Engineer: What surface of the target, the transcriptional repressor IclR from Pseudomonadota, does this antibody Fv cover?

Analyst: A helical patch and the neighbouring loop between two strands. All structures and outcomes here are computed rather than measured, so a change in binding reflects how a model rates each variant's predicted interface.

Engineer: The target sequence is: MATTPIPAKRGRKPAAATAQQAGGQVQSLTRGLKLLEWIAESHSSVALTELAQQAGLPNSTTHRLLTTMQQLGFVRQVGELGHWAVGAHAFVVGSSFLQAAICWPLSTRSCAS

The starting design is: VH: QVQLLESGAVLARPGTSVKISCKASGFIFIPKAFHWVKQRPGQGLEWIGGNDKNSGKLMYDPKFQGRVTITADTSTSTVFMELSSLRSEDTAVYYCARDYQDTIAYWGQGTLVTVSS VL: DIQMTQSPSSLSASVGDRVTITCKASQDIEGDLSWYQQKPEKAPKSLIYYAEALRDGVPSRFSGSGSGTDYTLTISSLQPEDFATYYCLQDYSSPYTFGGGTKVEIK

Modelled complex:
Amino acid sequence: MATTPIPAKRGRKPAAATAQQAGGQVQSLTRGLKLLEWIAESHSSVALTELAQQAGLPNSTTHRLLTTMQQLGFVRQVGELGHWAVGAHAFVVGSSFLQAAICWPLSTRSCAS
Amino acid sequence: QVQLLESGAVLARPGTSVKISCKASGFIFIPKAFHWVKQRPGQGLEWIGGNDKNSGKLMYDPKFQGRVTITADTSTSTVFMELSSLRSEDTAVYYCARDYQDTIAYWGQGTLVTVSS
Amino acid sequence: DIQMTQSPSSLSASVGDRVTITCKASQDIEGDLSWYQQKPEKAPKSLIYYAEALRDGVPSRFSGSGSGTDYTLTISSLQPEDFATYYCLQDYSSPYTFGGGTKVEIK
């Protein structure tokens, strides 16, 4: 699978980042989005320690990221061990890519009509 | 809601064994989520063993390895701890404990084991 | 084994006081630290996990902080029901180890 380019951003004009001496990326945002993607790729909920190991992060750091995302509705805790799953707000945000009403999973009927 | 109910108090002779049970209710039973903790009268808490959250393996504090065995019975949603070759310093309250978010969160009421000479 | 040095071993304070309890680990435990409250003749109760996260139902006067080797439990305004012994626990590596406890007595 071709990966999206690492946003080391060779051609990106990081005028603000250069002036602020940033690395061109906000690490916490990248980490949060990666966590969301890894959770989404699971067909079930994911343990905190598994996510932390995938991310190469301390458990406490990973928990802080996940609770921030939970407060925004992007992830939720499920099950008897408090594992992590995608939250409803991720669907709401992602559905803005659709033209009109949410037609999924009904697929092809003209919801815009 | 999670509830952990431990077996009743035990009076035991030195050199014998004791097996304590911890019955779980109010959730799907997950054997790897449990730990056992010792507390001698008037003293602090000591972790005996349980699933190491990083390796996923059952681990014991070396002070107890060789004398303690933790087991589970999924059909009855029960975790057990067996302590052998009992000594007077094994007189203590034994707690079962259960993880939530990979950290110990729920506790049983404790089982008093008294080892009398 | 990771040694957890908890201080003070006991303290007395008045209702309304701010109380601070510390735990020091013999090595970096990366925030894998929990705090427990135990009242006489009762099982421990979880207060804080991952150094700073408050368990559901725990009053907001309890807070945790710290990183690396140094961790702190703070009770912002001590209440009569906070008379108890407090323990920290590291679960960074096996064997998991508790601090020695801090007995909080209300004057």
């Amino acid at each position: 699978m071709a990966t999206t380019p690492i946003p080391a951003k060779r051609g990106r004009k990081p005028a603000a980042a250069t002036a602020q001496q940033a690395g061109g990326q906000v690490q916490s945002l990248t980490r949060g989005l990666k966590l969301l993607e890894w959770i989404a790729e699971s067909h079930s909920s994911v343990a905190l320690t598994e996510l932390a190991q995938q991310a190469g992060l301390p458990n406490s750091t990973t928990h802080r990221l996940l609770t921030t995302m939970q407060q925004l509705g992007f992830v939720r805790q499920v099950g008897e061990l408090g594992h992590w799953a995608v939250g409803a707000h991720a669907f709401v945000v992602g559905s803005s890519f659709l033209q009109a009403a949410i037609c999924w999973p009904l697929s092809t009927r003209s919801c815009a009509s | 809601q999670v509830q952990l109910l431990e077996s009743g108090a035990v009076l035991a002779r030195p050199g014998t064994s004791v097996k304590i049970s911890c019955k779980a209710s109010g959730f799907i039973f997950i054997p790897k989520a449990f730990h056992w903790v010792k507390q001698r009268p008037g003293q602090g808490l000591e972790w005996i063993g349980g699933n190491d959250k990083n390796s996923g393996k059952l681990m014991y504090d070396p002070k107890f390895q060789g004398r303690v065995t933790i087991t589970a019975d999924t059909s009855t949603s029960t975790v057990f701890m067996e302590l052998s070759s009992l000594r007077s310093e094994d007189t203590a309250v034994y707690y079962c404990a259960r993880d939530y978010q990979d950290t110990i969160a729920y506790w049983g009421q404790g089982t008093l084991v008294t080892v009398s000479s | 084994d990771i040694q957890m040095t908890q201080s003070p071993s006991s303290l007395s304070a008045s209702v309304g006081d701010r109380v601070t309890i510390t735990c020091k680990a013999s090595q970096d435990i990366e925030g894998d630290l929990s705090w427990y409250q135990q009242k006489p003749e009762k099982a421990p109760k979880s207060l804080i996990y991952y150094a700073e996260a408050l368990r559901d139902g725990v009053p907001s006067r309890f807070s945790g902080s710290g990183s690396g080797t140094d961790y702190t439990l703070t009770i912002s305004s001590l209440q009569p029901e906070d008379f108890a012994t407090y323990y920290c626990l590291q679960d960074y590596s096996s064997p998991y180890t508790f601090g020695g406890g801090t007995k909080v007595e209300i004057k």

Numbering is sequential along each chain. Binder residues carry HC for heavy chain or LC for light, and unprefixed residues belong to the target. Each candidate is built on, and compared with, the best design so far, the incumbent.

Take HC Y100A. The CDR-H3 tyrosine packs against the target loop at Glu80, Leu81 and Gly82. Is this candidate predicted to bind less well than the incumbent?

Analyst: Yes, much less well. No reliable bound arrangement emerges. Alanine's methyl group probably cannot cover the stretch of loop that the ring does.

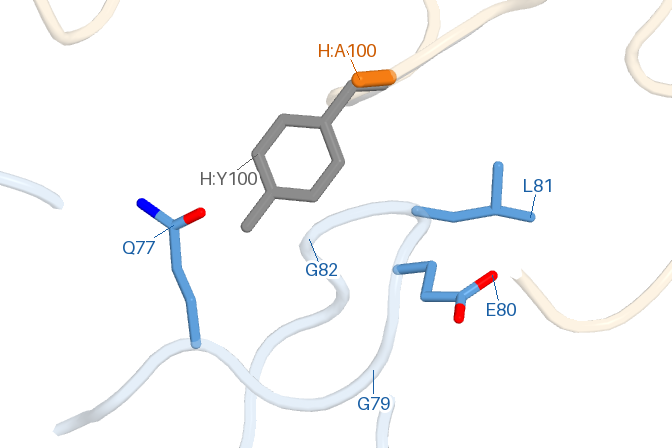
HC Y100A beside target Glu80, Leu81 and Gly82, with the old side chain gray, the new one orange and target residues blue. The close-ups each come from a single predicted structure, whose polar contacts are dashed; a bond that most other predictions lack is treated as absent in the text.

Engineer: HC Y100H changes that same ring, together with LC A53I, where the alanine grazes His63. Do they make a better predicted binder?

Analyst: No, a far worse one, which the model cannot place with confidence. Histidine may be too small and polar for the loop, or isoleucine may crowd His63.

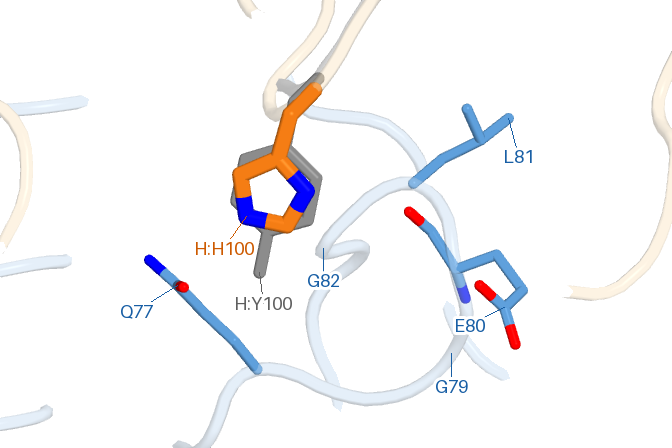
HC Y100H near target Glu80, Leu81 and Gly82.

Engineer: LC Y50H replaces a CDR-L2 tyrosine lying against Leu48, Asn59, Ser60 and His63. Is predicted binding up, down or flat?

Analyst: Sharply down, and the docking becomes uncertain. Tyrosine spans both helices here, and a smaller, more polar ring probably fills that space poorly.

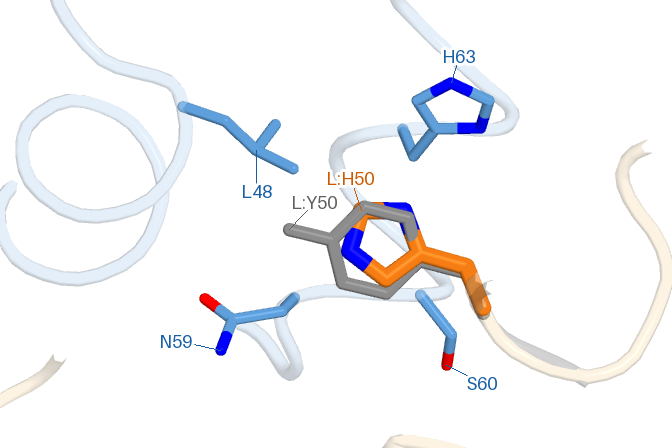
LC Y50H overlaid on the earlier pose, with target Leu48, Asn59, Ser60 and His63.

Engineer: Consider HC D102P with LC D32P. The HC aspartate packs against Thr49 and hydrogen-bonds to its side chain and backbone. The LC aspartate touches and hydrogen-bonds to Asn59. Is weaker binding expected?

Analyst: Yes, far weaker, with no dependable complex. Proline cannot make those side-chain bonds and may distort either loop, though the two effects are inseparable here.

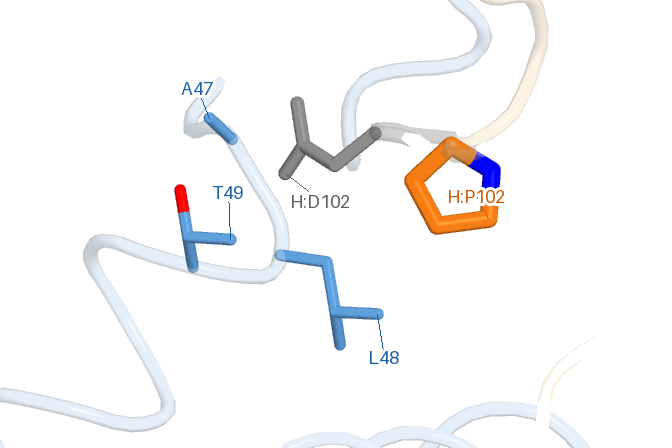
HC D102P overlaid on the earlier pose, with target Ala47, Leu48 and Thr49.

Engineer: HC Y100F removes the hydroxyl from the ring resting on Glu80, Leu81 and Gly82. Does that improve the predicted binding?

Analyst: No, it is about the same, so the incumbent stays. Phenylalanine keeps that packing, although HC Asn54 loses its backbone bond to Gln53. The ring seems to matter more than the hydroxyl.

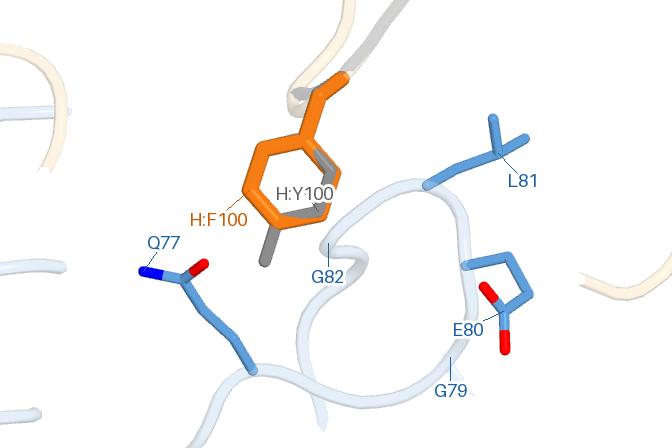
HC Y100F near target Glu80, Leu81 and Gly82, with the old binder overlaid on the new pose.

Engineer: LC D32M replaces the CDR-L1 aspartate bonded to Asn59. Up, down or flat in the prediction?

Analyst: Far down, without a trustworthy pose. A long, greasy methionine is probably a poor substitute for a compact hydrogen-bond acceptor facing an amide.

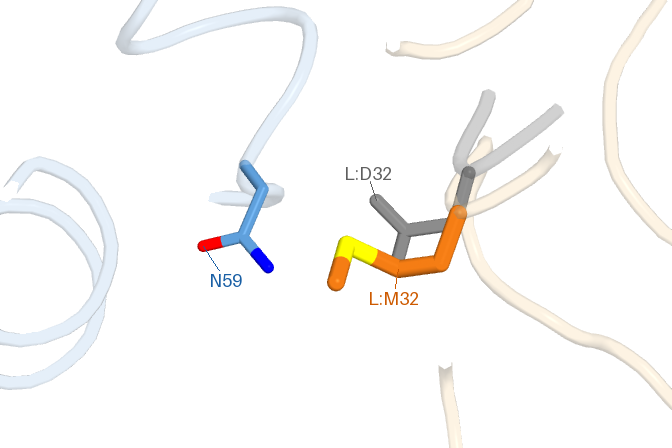
LC D32M beside target Asn59.

Engineer: In CDR-H1, try HC G26T and HC F27R. The glycine brushes Glu80 and the phenylalanine packs against it. Does the model expect this candidate to bind less well?

Analyst: No, better, and it becomes the incumbent. HC Thr26 still only brushes Glu80, while HC Arg27 hydrogen-bonds to it through its own backbone. Positive charge near the glutamate may help too, but neither replacement can be credited alone.

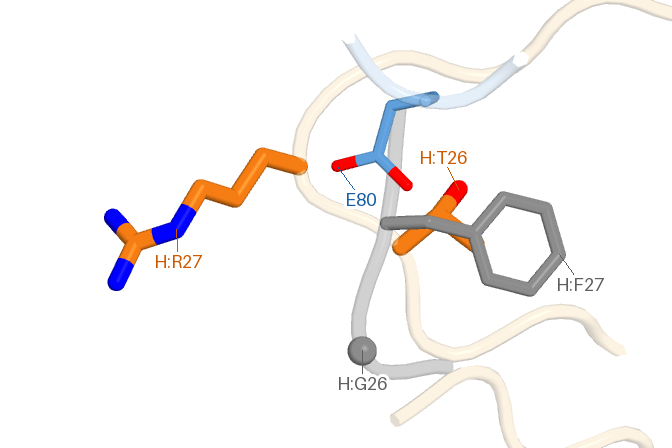
HC F27R and HC G26T around target Glu80.

Engineer: What about HC D102P by itself? In this incumbent the aspartate bonds to the backbone of Leu48 and Thr49 and to the Thr49 side chain. Is the result a better predicted binder?

Analyst: No, a worse one. The pose shifts, and proline only skims Leu81. HC Lys53 leaves Thr49 and HC Arg27 loses its Glu80 bond, despite new backbone bonds from HC Gln101 to Glu80 and LC Glu30 to Asn59. The aspartate probably anchors the binder at the start of this helix, where exposed backbone NH groups welcome a carboxylate.

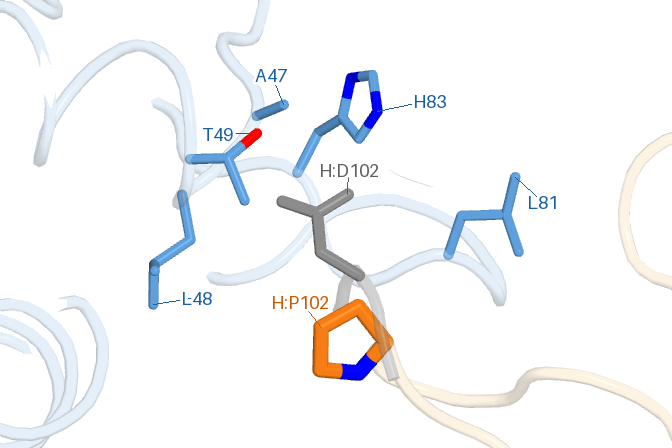
HC D102P with target Ala47, Leu48, Thr49, Leu81 and His83.

Engineer: Now HC K53Q with LC G31H. The lysine lies against Thr49 and bonds to it through its backbone, and the glycine just reaches Ser60. Does predicted binding go up, down or stay flat?

Analyst: Steeply down, with no convincing placement. Glutamine may sit less well on Thr49, or histidine may not fit where glycine does. The pair cannot tell us which.

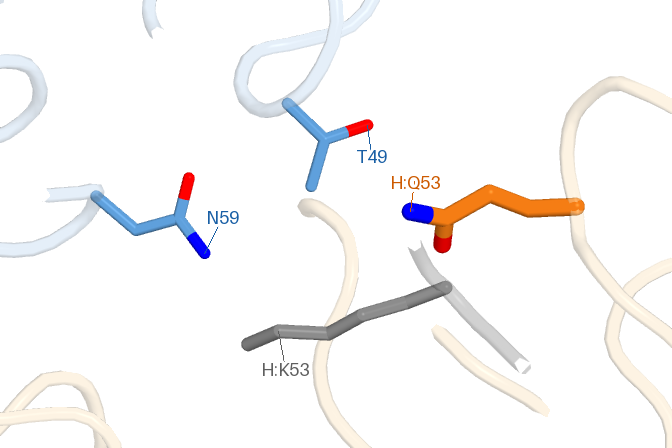
HC K53Q overlaid on the earlier pose, with target Thr49 and Asn59.

Engineer: LC Y49F alters a framework tyrosine that packs against His63 and hydrogen-bonds to it. Is the candidate predicted to bind less well?

Analyst: No, it is predicted to bind better, and it takes over as incumbent. Phenylalanine keeps the packing without the bond. The hydroxyl may not repay the cost of shedding its water, although the contacts alone do not explain the gain.

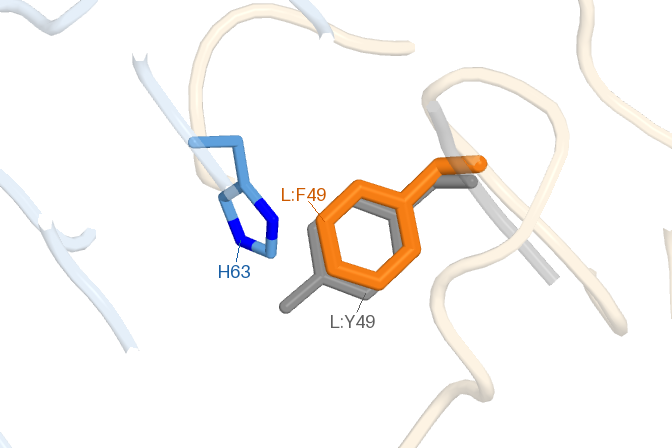
LC Y49F against target His63.

Engineer: LC F49T and LC Y50E replace both rings at His63, the latter also touching Leu48, Asn59 and Ser60. Do they give a better binder in the model?

Analyst: No, a much worse one, with no settled pose. Small or charged side chains presumably cannot supply the broad aromatic cover these helices seem to favor.

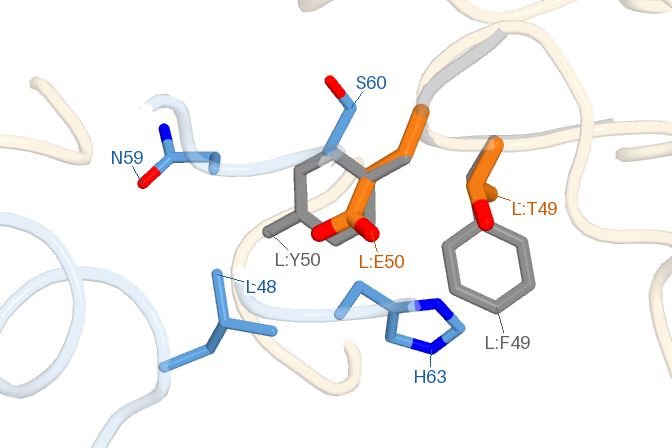
LC Y50E and LC F49T overlaid on the earlier pose, with target Leu48, Asn59, Ser60 and His63.

Engineer: Take HC I28K and HC I30Y. HC Ile28 now makes only glancing contact with Glu80, and HC Ile30 packs against Leu81. Up, down or flat for predicted binding?

Analyst: Up, and both carry forward in the new incumbent. HC Lys28 bonds to Glu80 through its backbone and HC Tyr30 lies against Leu81, although HC Arg98 gives up its packing and salt bridge with Glu80. The added bond, the positive charge or the broader ring could each contribute.

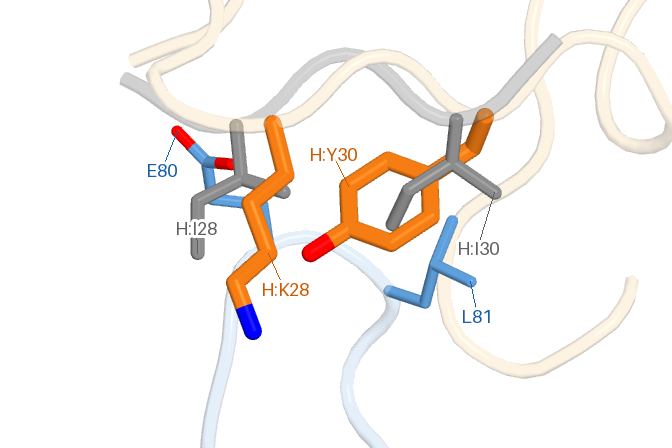
HC I30Y and HC I28K beside target Glu80 and Leu81.

Engineer: HC Y30F changes that ring on Leu81, and HC Y100P the one along Glu80, Leu81 and Gly82. Should we expect weaker binding?

Analyst: Yes, much weaker. Both new residues pack against Leu81, but proline misses Glu80 and Gly82. HC Lys28 and HC Arg98 lose hydrogen bonds to Glu80. The HC Arg98 salt bridge returns, HC Ala33 meets Leu81 and HC Gln101 bonds to Gly82, evidently without compensating. Given the alanine result, I suspect the missing CDR-H3 ring, though it is not isolated here.

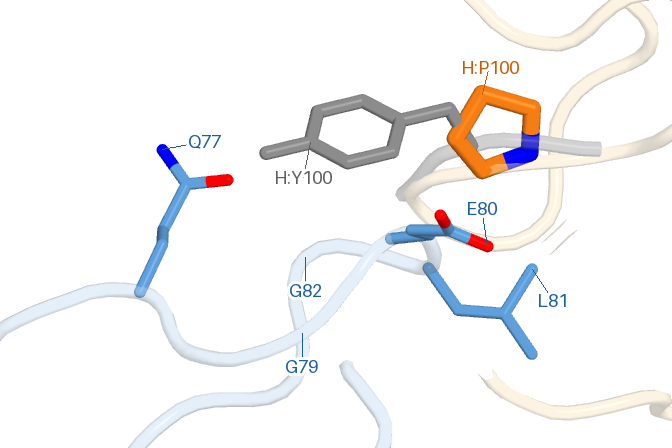
HC Y100P near target Glu80, Leu81 and Gly82.

Engineer: LC F49Y comes with LC A53K. The phenylalanine rests on His63, which the alanine only grazes. Is this a better predicted binder?

Analyst: No, far worse, and its placement is unreliable. Earlier designs dock with LC Tyr49, so suspicion falls on the lysine, which adds bulk and positive charge near His63 and Arg64.

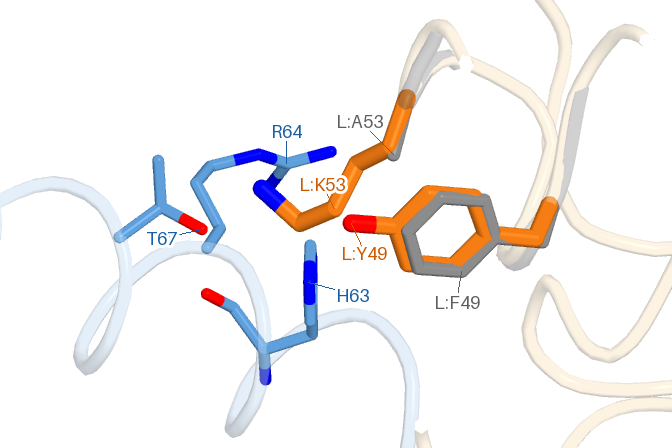
LC A53K and LC F49Y overlaid on the earlier pose, with target His63, Arg64 and Thr67.

Engineer: Consider LC E30S and LC D32Q. The glutamate packs against Pro58 and bonds to Ser60 through its backbone, while the aspartate holds Asn59. Is the prediction up, down or flat?

Analyst: Down by a lot. Serine keeps the Ser60 bond but loses Pro58, and glutamine still touches and bonds to Asn59. HC Lys53 and HC Asp102 each lose a bond to Thr49. Removing two negative charges and changing side-chain lengths may unsettle the wider fit.

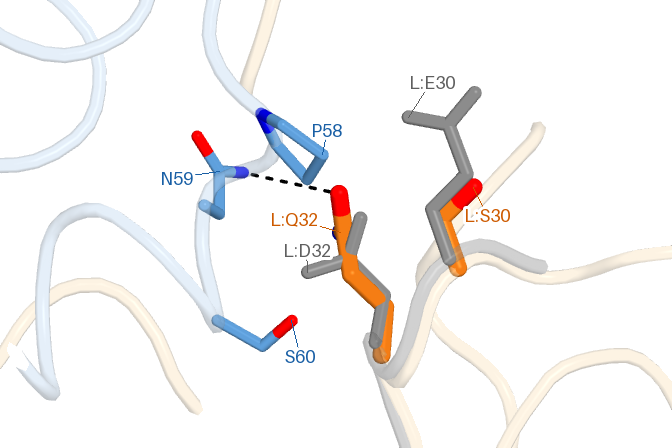
LC E30S and LC D32Q with target Pro58, Asn59 and Ser60.

Engineer: Now HC N54D with HC R98E. The asparagine's backbone bonds to Gln53, and the arginine bonds to the backbone of Glu80. Is binding predicted to weaken?

Analyst: Yes, greatly. Both bonds disappear, leaving the aspartate skimming Thr49 and the glutamate skimming Leu81, and LC Glu30 comes off Pro58. Glutamate cannot donate arginine's hydrogen bond and may repel Glu80, but either replacement could contribute.

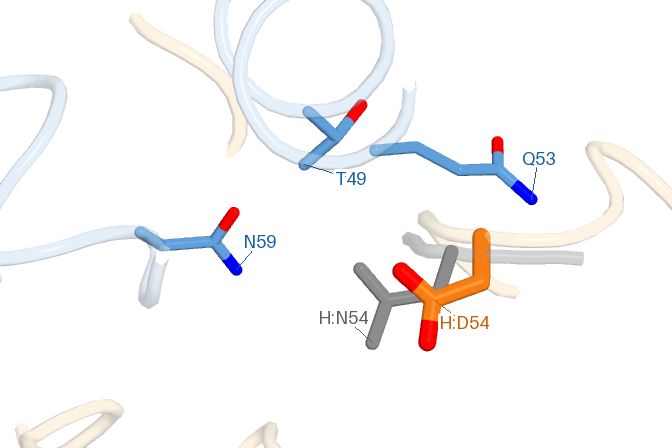
HC N54D near target Thr49, Gln53 and Asn59.

Engineer: HC Y30I and LC F49Y restore starting residues where the rings meet Leu81 and His63, respectively. Do they improve the predicted binder?

Analyst: No, they make it worse. Both still pack against their partners, but LC Tyr49 forms no bond to His63, and HC Lys28 loses its bond to Glu80. That fits the earlier preference for LC Phe49, leaving the share of HC Tyr30 uncertain.

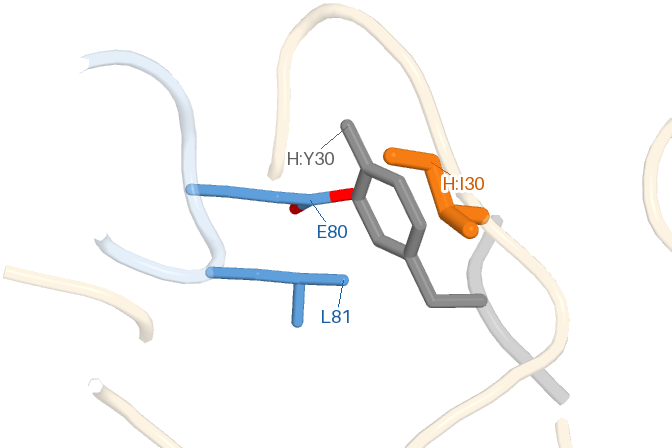
HC Y30I beside target Glu80 and Leu81.

Engineer: Take HC Y30F, at the Leu81 contact, with HC N54L, at the backbone bond to Gln53. Up, down or flat for expected binding?

Analyst: Down. Phenylalanine stays on Leu81, but leucine only brushes Gln53. HC Lys53 loses its Thr49 bond and LC Glu30 leaves Pro58, while HC Arg98 regains packing with Glu80. Leucine may suit this polar edge poorly, though the missing hydroxyl could also matter.

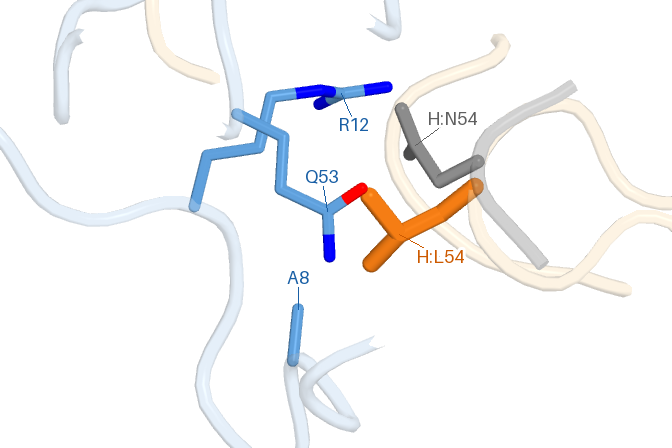
HC N54L with target Ala8, Arg12 and Gln53, the old binder overlaid on the new pose.

Engineer: Which design comes out best overall?

Analyst: The one carrying HC G26T, HC F27R, HC I28K, HC I30Y and LC Y49F. It is predicted to bind far better than the start, with a confidently modelled interface.

Its sequence is: VH: QVQLLESGAVLARPGTSVKISCKASTRKFYPKAFHWVKQRPGQGLEWIGGNDKNSGKLMYDPKFQGRVTITADTSTSTVFMELSSLRSEDTAVYYCARDYQDTIAYWGQGTLVTVSS VL: DIQMTQSPSSLSASVGDRVTITCKASQDIEGDLSWYQQKPEKAPKSLIFYAEALRDGVPSRFSGSGSGTDYTLTISSLQPEDFATYYCLQDYSSPYTFGGGTKVEIK

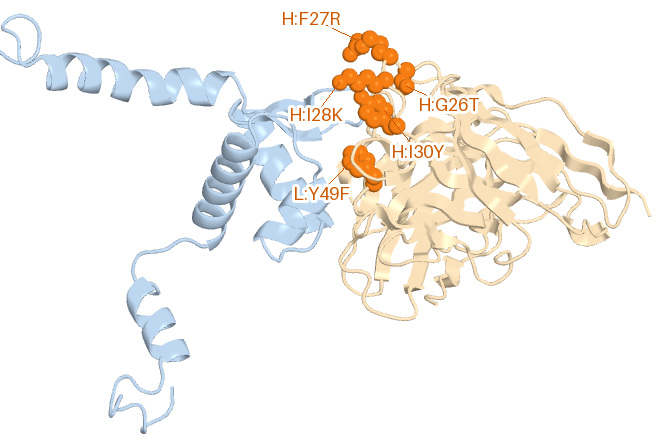
The whole final complex, with the target pale blue, the binder pale orange and side chains that differ from the start as orange spheres.

Engineer: So what does this target want from a binder?

Analyst: At the loop from Glu80 to Gly82, the predictions favor tyrosine or phenylalanine at HC 100, with HC Arg98 bonding to the target backbone. They also favor a CDR-H1 that pairs basic HC Arg27 and HC Lys28 near Glu80 with HC Tyr30 on Leu81, although those gains come in pairs.

On the helices, they favor LC Phe49 and LC Tyr50 over His63, and short hydrogen-bond acceptors in HC Asp102 at Thr49 and LC Asp32 at Asn59. HC Gln101 at Gln77 and the salt bridge from LC Glu52 to Arg64 persist, but are untested.

The predictions argue against shrinking the rings at HC 100 and LC 50, or putting proline at HC 102 or methionine at LC 32. Less certainly, because the evidence comes from paired replacements, they discourage negative charge near Glu80, bulk at LC 53 and removing the acidic residues of CDR-L1.